The target is a DUF1492 domain-containing protein from Streptococcus, possibly just one domain of it.

Target sequence: MSKAYDILNELKMLTPYIQSLEDEREQLRASLLTSPKISDMKVAGGIKRNVDDSYISMLGIDEELEAALKRKRELTGLLKQLPHEEGLVLRMAFINRYSEYEIRDRLRIGRNRYYQLKKGGIKMLDEILLGGTN

The binder is a 79-residue minibinder that starts as: SFSDEDKKYARIATRFGRAALNGRLARFFPSPDGSAAPISIFEFVMNSMISKIKDPELRAQAEKQQEETKAVLEERARQ

The predicted pose of the binder on its target:
């Protein structure tokens, strides 16, 4: 139970985390394009330090983004090991972040079936996370 | 090992660790029982950055910083 919820909560937060990183990256890139040219570095050492800090910030964001995307793919892969309907409900809930009502409407299922699939999916996910153990 | 490239990744890892201590990750986990998720994200991002460091000495330093930061984050999560 708790390990599956830890993974699902992590997955649920990866989408906004990735979006925030993409936005930050775009803001930094736009700032670099509109600032005085980086080639002005030979004019003053202060400009050179500011450019180096921006470069390291961009590299850091890129590394965060690479890691977050890889992690999202890994966690999504775990959900794809579930039976089709259970995996689909969990992906819709925790990746797409659809509400219960949106999921029920899109899949044409009732409340009881929705919770059966969701709880069953969570239980199977816990078994995958623990079943690779002793 | 390639010292200059390794130093870049070490700087990036240190910078990310400091951002994590300053609460960068916490804003994405508003769930009441989500305290473990920020630590999990910290770990996989740091592991990814550290994996790029080839120099054993720089790698060990980054790993030590990671463990120290993780301990602080864990202590804060218990409160």

The target's site is helical, with nonpolar and aromatic residues such as M13, Y17, I56 and L59 among acidic ones such as E10, E63 and E64. All structures and binding effects here are computed predictions, and however believable, none has been measured. Each variant carries swaps in the binder and is compared with the reference, the best design so far, initially the starting one.

## Variant 1: S40->K and F44->Q

Together, S40->K and F44->Q in helix 3 are predicted to be very harmful. In the reference, S40 grazes target E10, while F44 packs against target E10, A67 and R71. The variant has no reliable pose. Losing the aromatic ring may matter, but the lysine could share the blame.

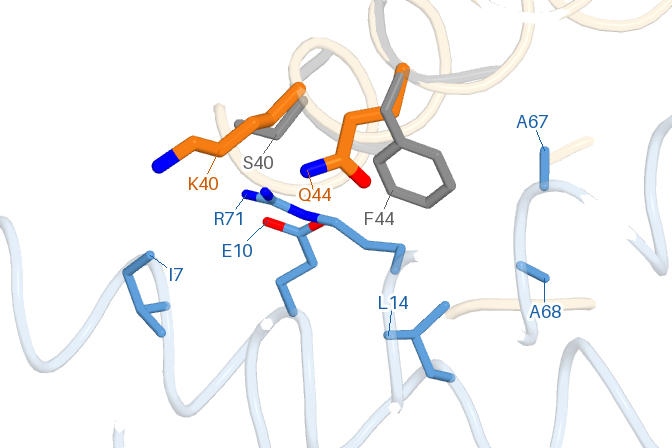
F44->Q and S40->K overlaid on the reference pose near target E10, A67 and R71, with old side chains gray, new ones orange and target residues blue. These views use one predicted model apiece and draw its polar contacts as dashes; the text goes by what most predictions agree on, which may be fewer bonds.

## Variant 2: G34->F and F44->Y

Combining G34->F in the loop with F44->Y is predicted to be helpful. The glycine has no steady contact, whereas F34 rests on target K12 and M13. Y44 leaves target E10, keeps A67 and R71, and hydrogen-bonds to E74. Added nonpolar surface and a hydroxyl that reaches an acid could each contribute. Both swaps enter the reference.

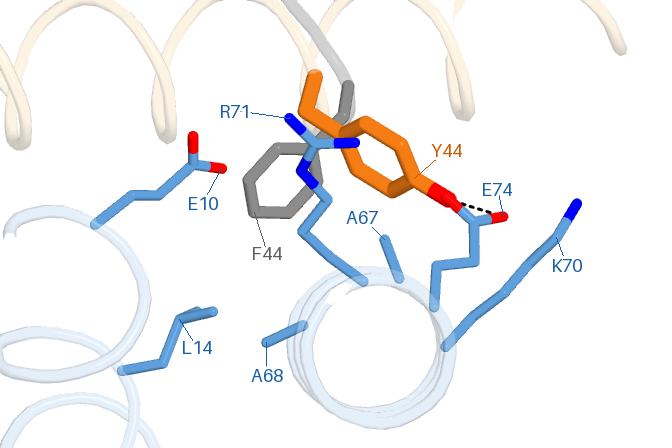
F44->Y beside target A67, R71 and E74.

## Variant 3: D33->S and P38->M

The prediction for D33->S with P38->M is very harmful. Loop residue D33 brushes target N9 and K12, and P38 in helix 3 sits against target M13. No dependable pose remains. Proline's rigidity may help position the helix, though the swaps cannot be judged separately.

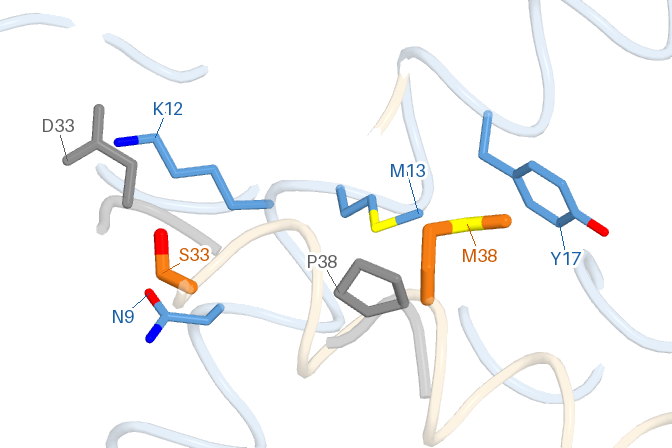
D33->S and P38->M on the reference pose, with target N9, K12 and M13.

## Variant 4: L25->Y and D33->N

L25->Y in helix 2, paired with D33->N, is predicted to be harmful. Y25 meets target Y17 as the leucine does, while N33 trades faint contact with target N9 and K12 for equally faint contact with M1. Binder S40 gains a hydrogen bond to target E10, but binder R24 stops packing on target Y17, L21 and E64. The bulkier tyrosine may crowd its neighbor.

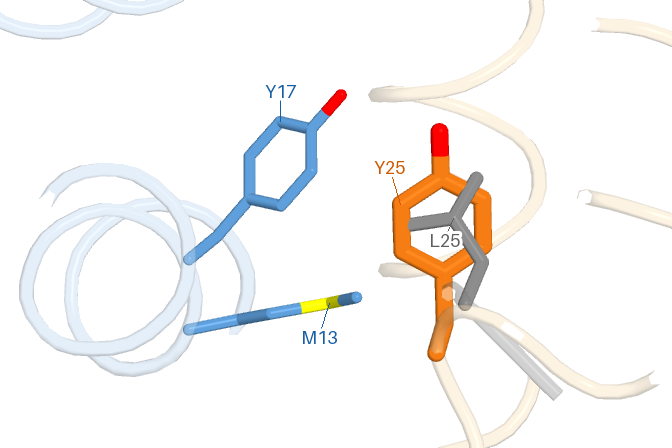
L25->Y next to target M13 and Y17.

## Variant 5: I41->R and Y44->Q

In helix 3, I41->R and Y44->Q are predicted to do severe harm. I41 nestles among target E10, M13, L14 and Y17, and Y44 spans target A67, R71 and E74. The pose becomes uncertain, plausibly because two packing side chains give way to flexible, polar ones.

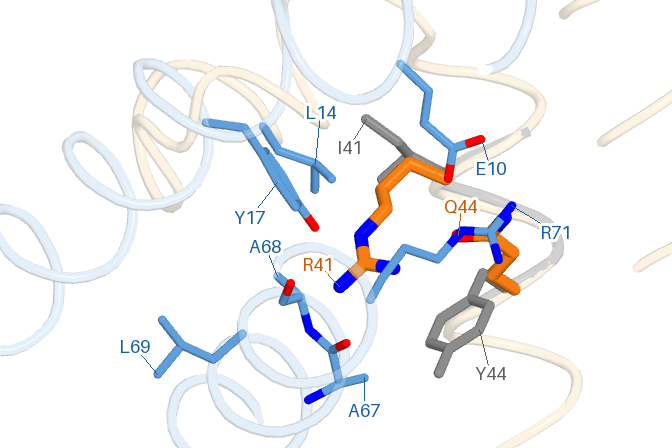
I41->R and Y44->Q placed on the reference pose, near target L14, Y17, A67 and R71.

## Variant 6: I41->L and V45->M

The helix 3 swaps I41->L and V45->M are predicted to be harmless, leaving binding about level. L41 keeps the isoleucine's partners, and M45 adds target Y17 and A68 to the valine's E64 and A67. Other contacts come and go. Staying nonpolar seems to preserve the fit without improving it, so the reference stands.

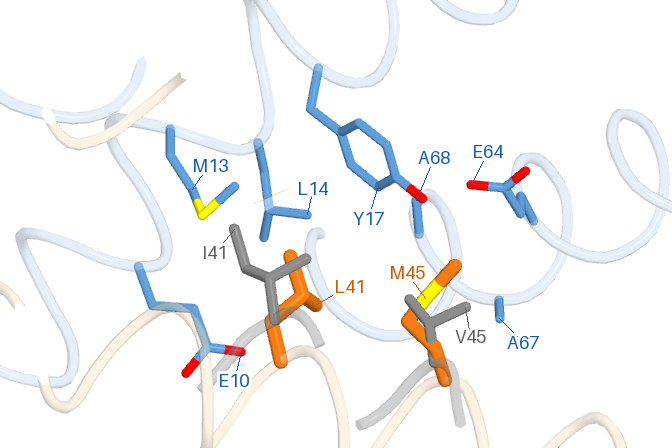
I41->L and V45->M among target M13, L14, Y17, E64 and A67.

## Variant 7: S35->K and I41->N

With S35->K and I41->N, the predicted effect is very harmful. Loop residue S35 only skims target M1 and N9, whereas I41 covers the patch around target L14. The variant finds no convincing pose. Set beside the arginine and leucine variants, this suggests that binder position 41 needs a nonpolar side chain.

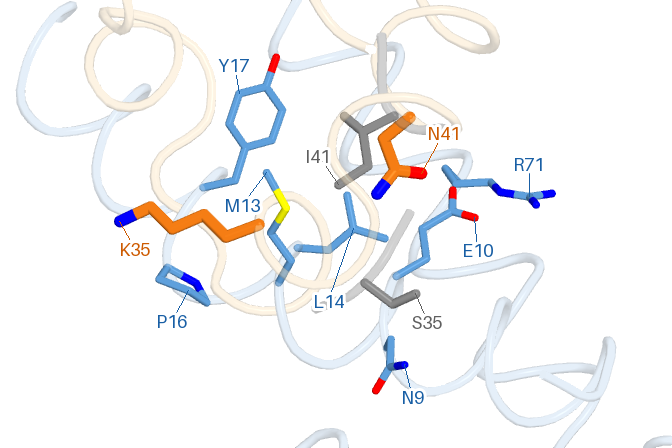
I41->N and S35->K superimposed on the reference pose, with target N9, M13, L14 and Y17.

## Variant 8: K8->R and F29->A

K8->R in helix 1 and F29->A in the loop are predicted to be helpful. K8 leans on target L59, while R8 lies against Y55 and I56, where its flat, charged tip may suit the aromatic ring. Neither F29 nor A29 touches the target steadily, so any effect there is probably indirect. Binder R15, L25 and F28 gain packing, while R24 and F34 lose some. Credit cannot be divided, and both swaps join the reference.

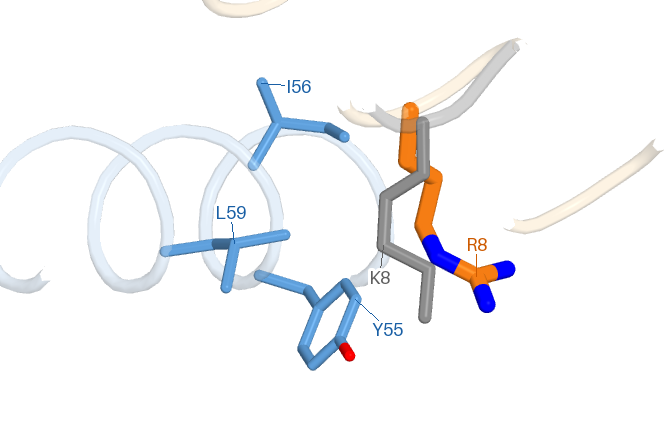
K8->R alongside target Y55, I56 and L59.

## Variant 9: A37->W and S40->D

Introducing A37->W and S40->D into helix 3 is predicted to be very harmful. A37 fits against target N9 and E10, and S40 also meets E10. No trustworthy pose emerges. Tryptophan may be too large, and aspartate may repel the glutamate.

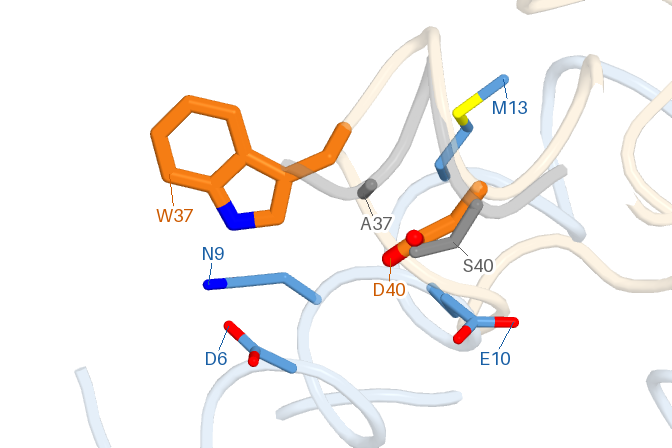
A37->W and S40->D on the reference pose, facing target N9 and E10.

## Variant 10: R8->Y and P38->F

R8->Y plus P38->F is expected to be very harmful. The reference has R8 on target Y55 and I56, and P38 on target M13, but the variant's placement is unresolved. As with methionine, a larger residue replacing the proline may disturb a close fit, although the tyrosine could also be responsible.

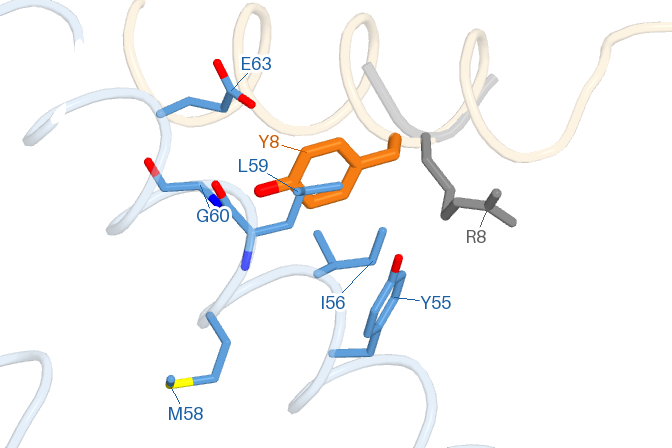
R8->Y overlaid on the reference pose by target Y55, I56 and L59.

## Variant 11: F16->V and K52->M

For F16->V in helix 1 and K52->M in helix 3, the prediction is very harmful. F16 packs against target E64, and K52 forms salt bridges with target E63 and E66. The binder shifts to another pose, with V16 lacking steady contact and M52 on target D6. Losing the ring or the charge may loosen the original arrangement.

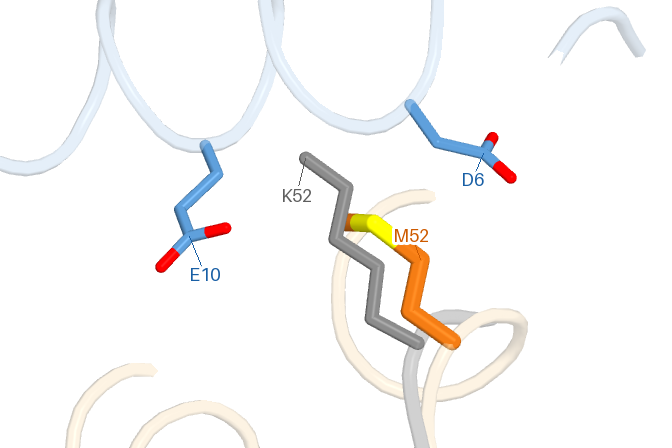
K52->M near target D6 and E10, with the old binder laid onto the new pose.

## Variant 12: L25->Y and A37->S

The pair L25->Y and A37->S is predicted to be very harmful. L25 touches target M13 and Y17, and A37 touches target N9 and E10. The variant cannot be placed with confidence. Serine adds little bulk, so crowding alone seems unlikely to explain both results at position 37, and Y25 is again a suspect.

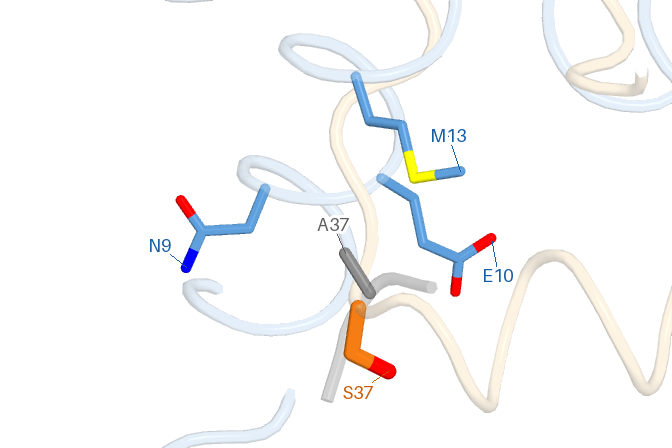
A37->S on the reference pose beside target N9, E10 and M13.

## Variant 13: R24->K and P30->N

R24->K in helix 2 with P30->N in the loop is predicted to harm binding greatly. R24 forms salt bridges with target E24 and E64, while P30 rests on target N9 and K12. No credible pose results. Lysine keeps the charge but may bridge less well, and asparagine may loosen the loop.

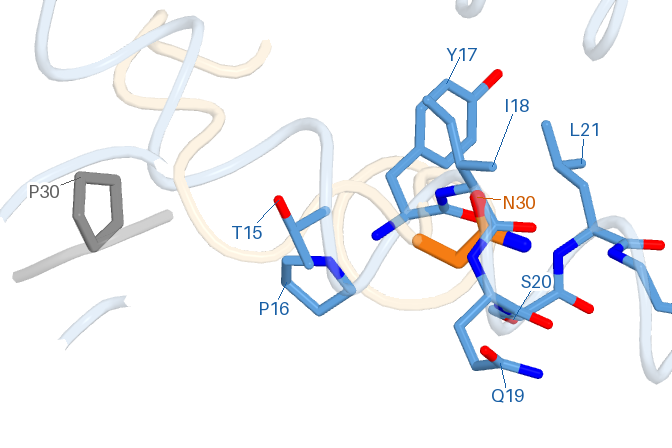
P30->N superimposed on the reference pose, with target P16, Y17 and S20.

## Variant 14: Y9->D and F28->Y

Y9->D in helix 1 and F28->Y in helix 2 are predicted to be harmless overall, with no clear change. Y9 packs on target L59 and E63 and hydrogen-bonds to the latter, whereas D9 puts a like charge near E63. Y28 retains the phenylalanine's packing on target M13, P16, Y17 and S20, and it hydrogen-bonds to S20 as binder R27 stops doing so. Gains and losses may cancel. Neither swap is kept.

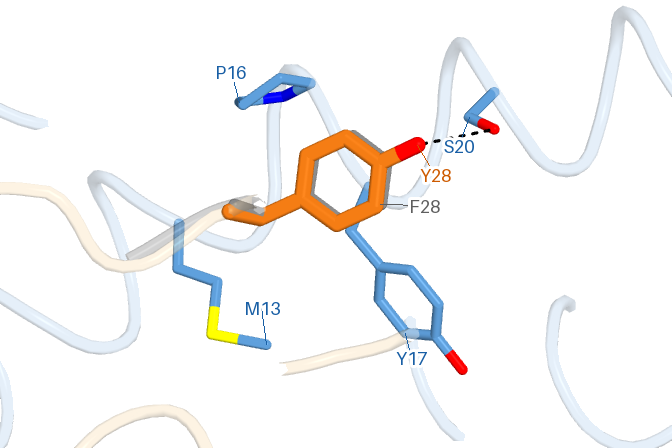
F28->Y against target M13, P16, Y17 and S20.

## Variant 15: F16->W and K52->H

Making F16->W and K52->H is predicted to be very harmful. In place of F16 on target E64 and K52 on target E63 and E66, the variant offers no well-defined pose. Tryptophan may fit poorly, and histidine, mostly uncharged, is a weak substitute in a salt bridge.

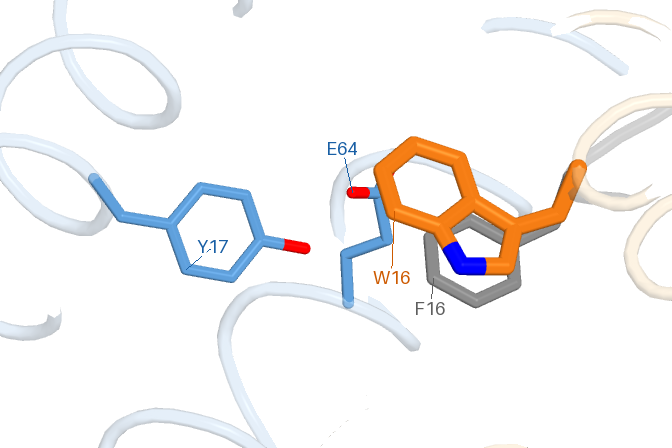
F16->W placed on the reference pose near target Y17 and E64.

## Variant 16: F28->L and P30->S

F28->L and P30->S together are predicted to be harmful. L28 still meets target M13, P16 and Y17 but misses S20, and S30 gives up the proline's contact with target N9 and K12. Contacts elsewhere shift both ways. The smaller leucine and more flexible serine probably cover this surface less well.

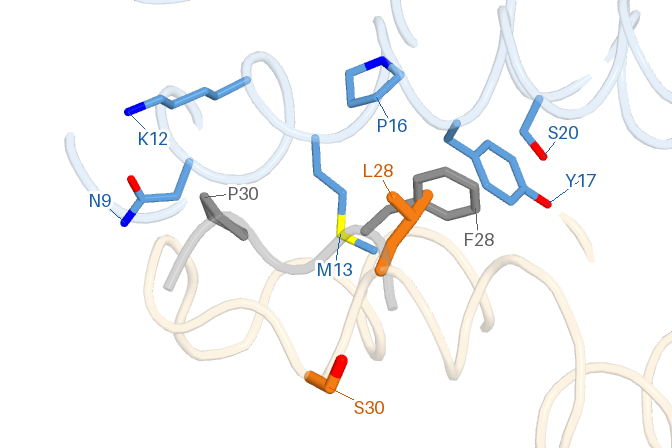
F28->L and P30->S with target N9, K12, M13, Y17 and S20.

## Variant 17: R8->Y and K52->N

Predictions rate R8->Y with K52->N as very harmful. The binder adopts a different pose: Y8 hydrogen-bonds to target E10 and packs on A67 and R71, abandoning the arginine's Y55 and I56. N52 has no steady contact, so the lysine's salt bridges vanish. Both swaps remove positive charge, which this acidic site may favor.

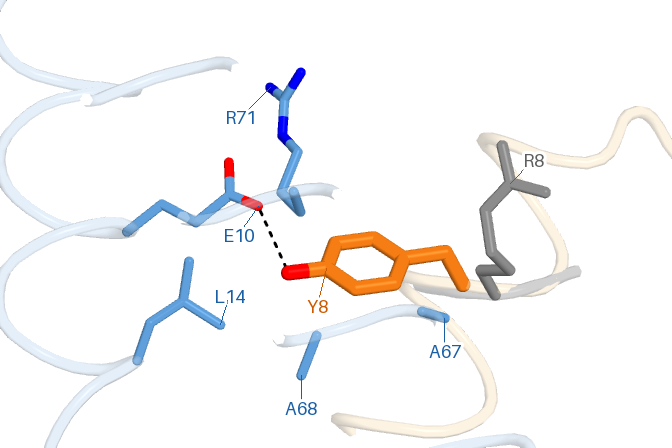
R8->Y near target E10, A67 and R71, with the old binder laid onto the new pose.

## What this target favors

The best design is variant 8, carrying K8->R, F29->A, G34->F and F44->Y. It has a confident modelled interface and is predicted to bind far better than the start.

Final sequence: SFSDEDKRYARIATRFGRAALNGRLARFAPSPDFSAAPISIFEYVMNSMISKIKDPELRAQAEKQQEETKAVLEERARQ

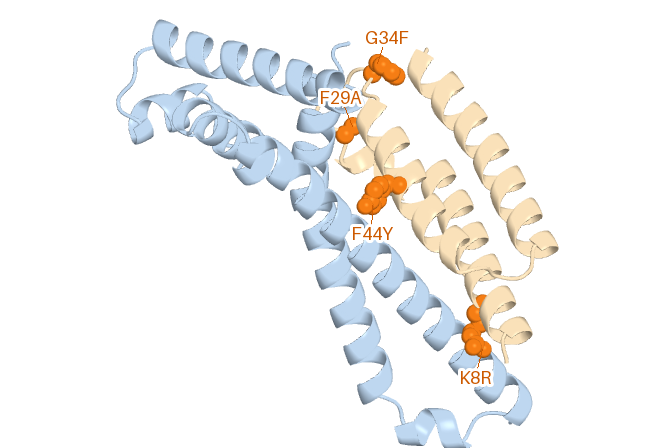
The final complex, with the target pale blue, the binder pale orange and side chains that differ from the start as orange spheres.

Because swaps come in pairs, preferences at single positions are inferences. The predictions favor nonpolar cover around target M13 and Y17: leucine at binder position 25, an aromatic ring at 28, and isoleucine or leucine at 41. They also favor binder Y44 reaching target E74, F16 against target E64 and R8 against target Y55 and I56. Binder F34 arrives with a gain but has no steady contact in the final model.

Positive side chains appear to suit the target's acids, with binder R24 bridging target E24 and E64, and binder K52 bridging target E63 and E66. The predictions favor keeping these, along with binder P30, A37 and P38. They argue against polar residues at binder position 41, glutamine at 44, tyrosine at 8 or 25, added bulk at 37 or 38, and loss of the charge at 52.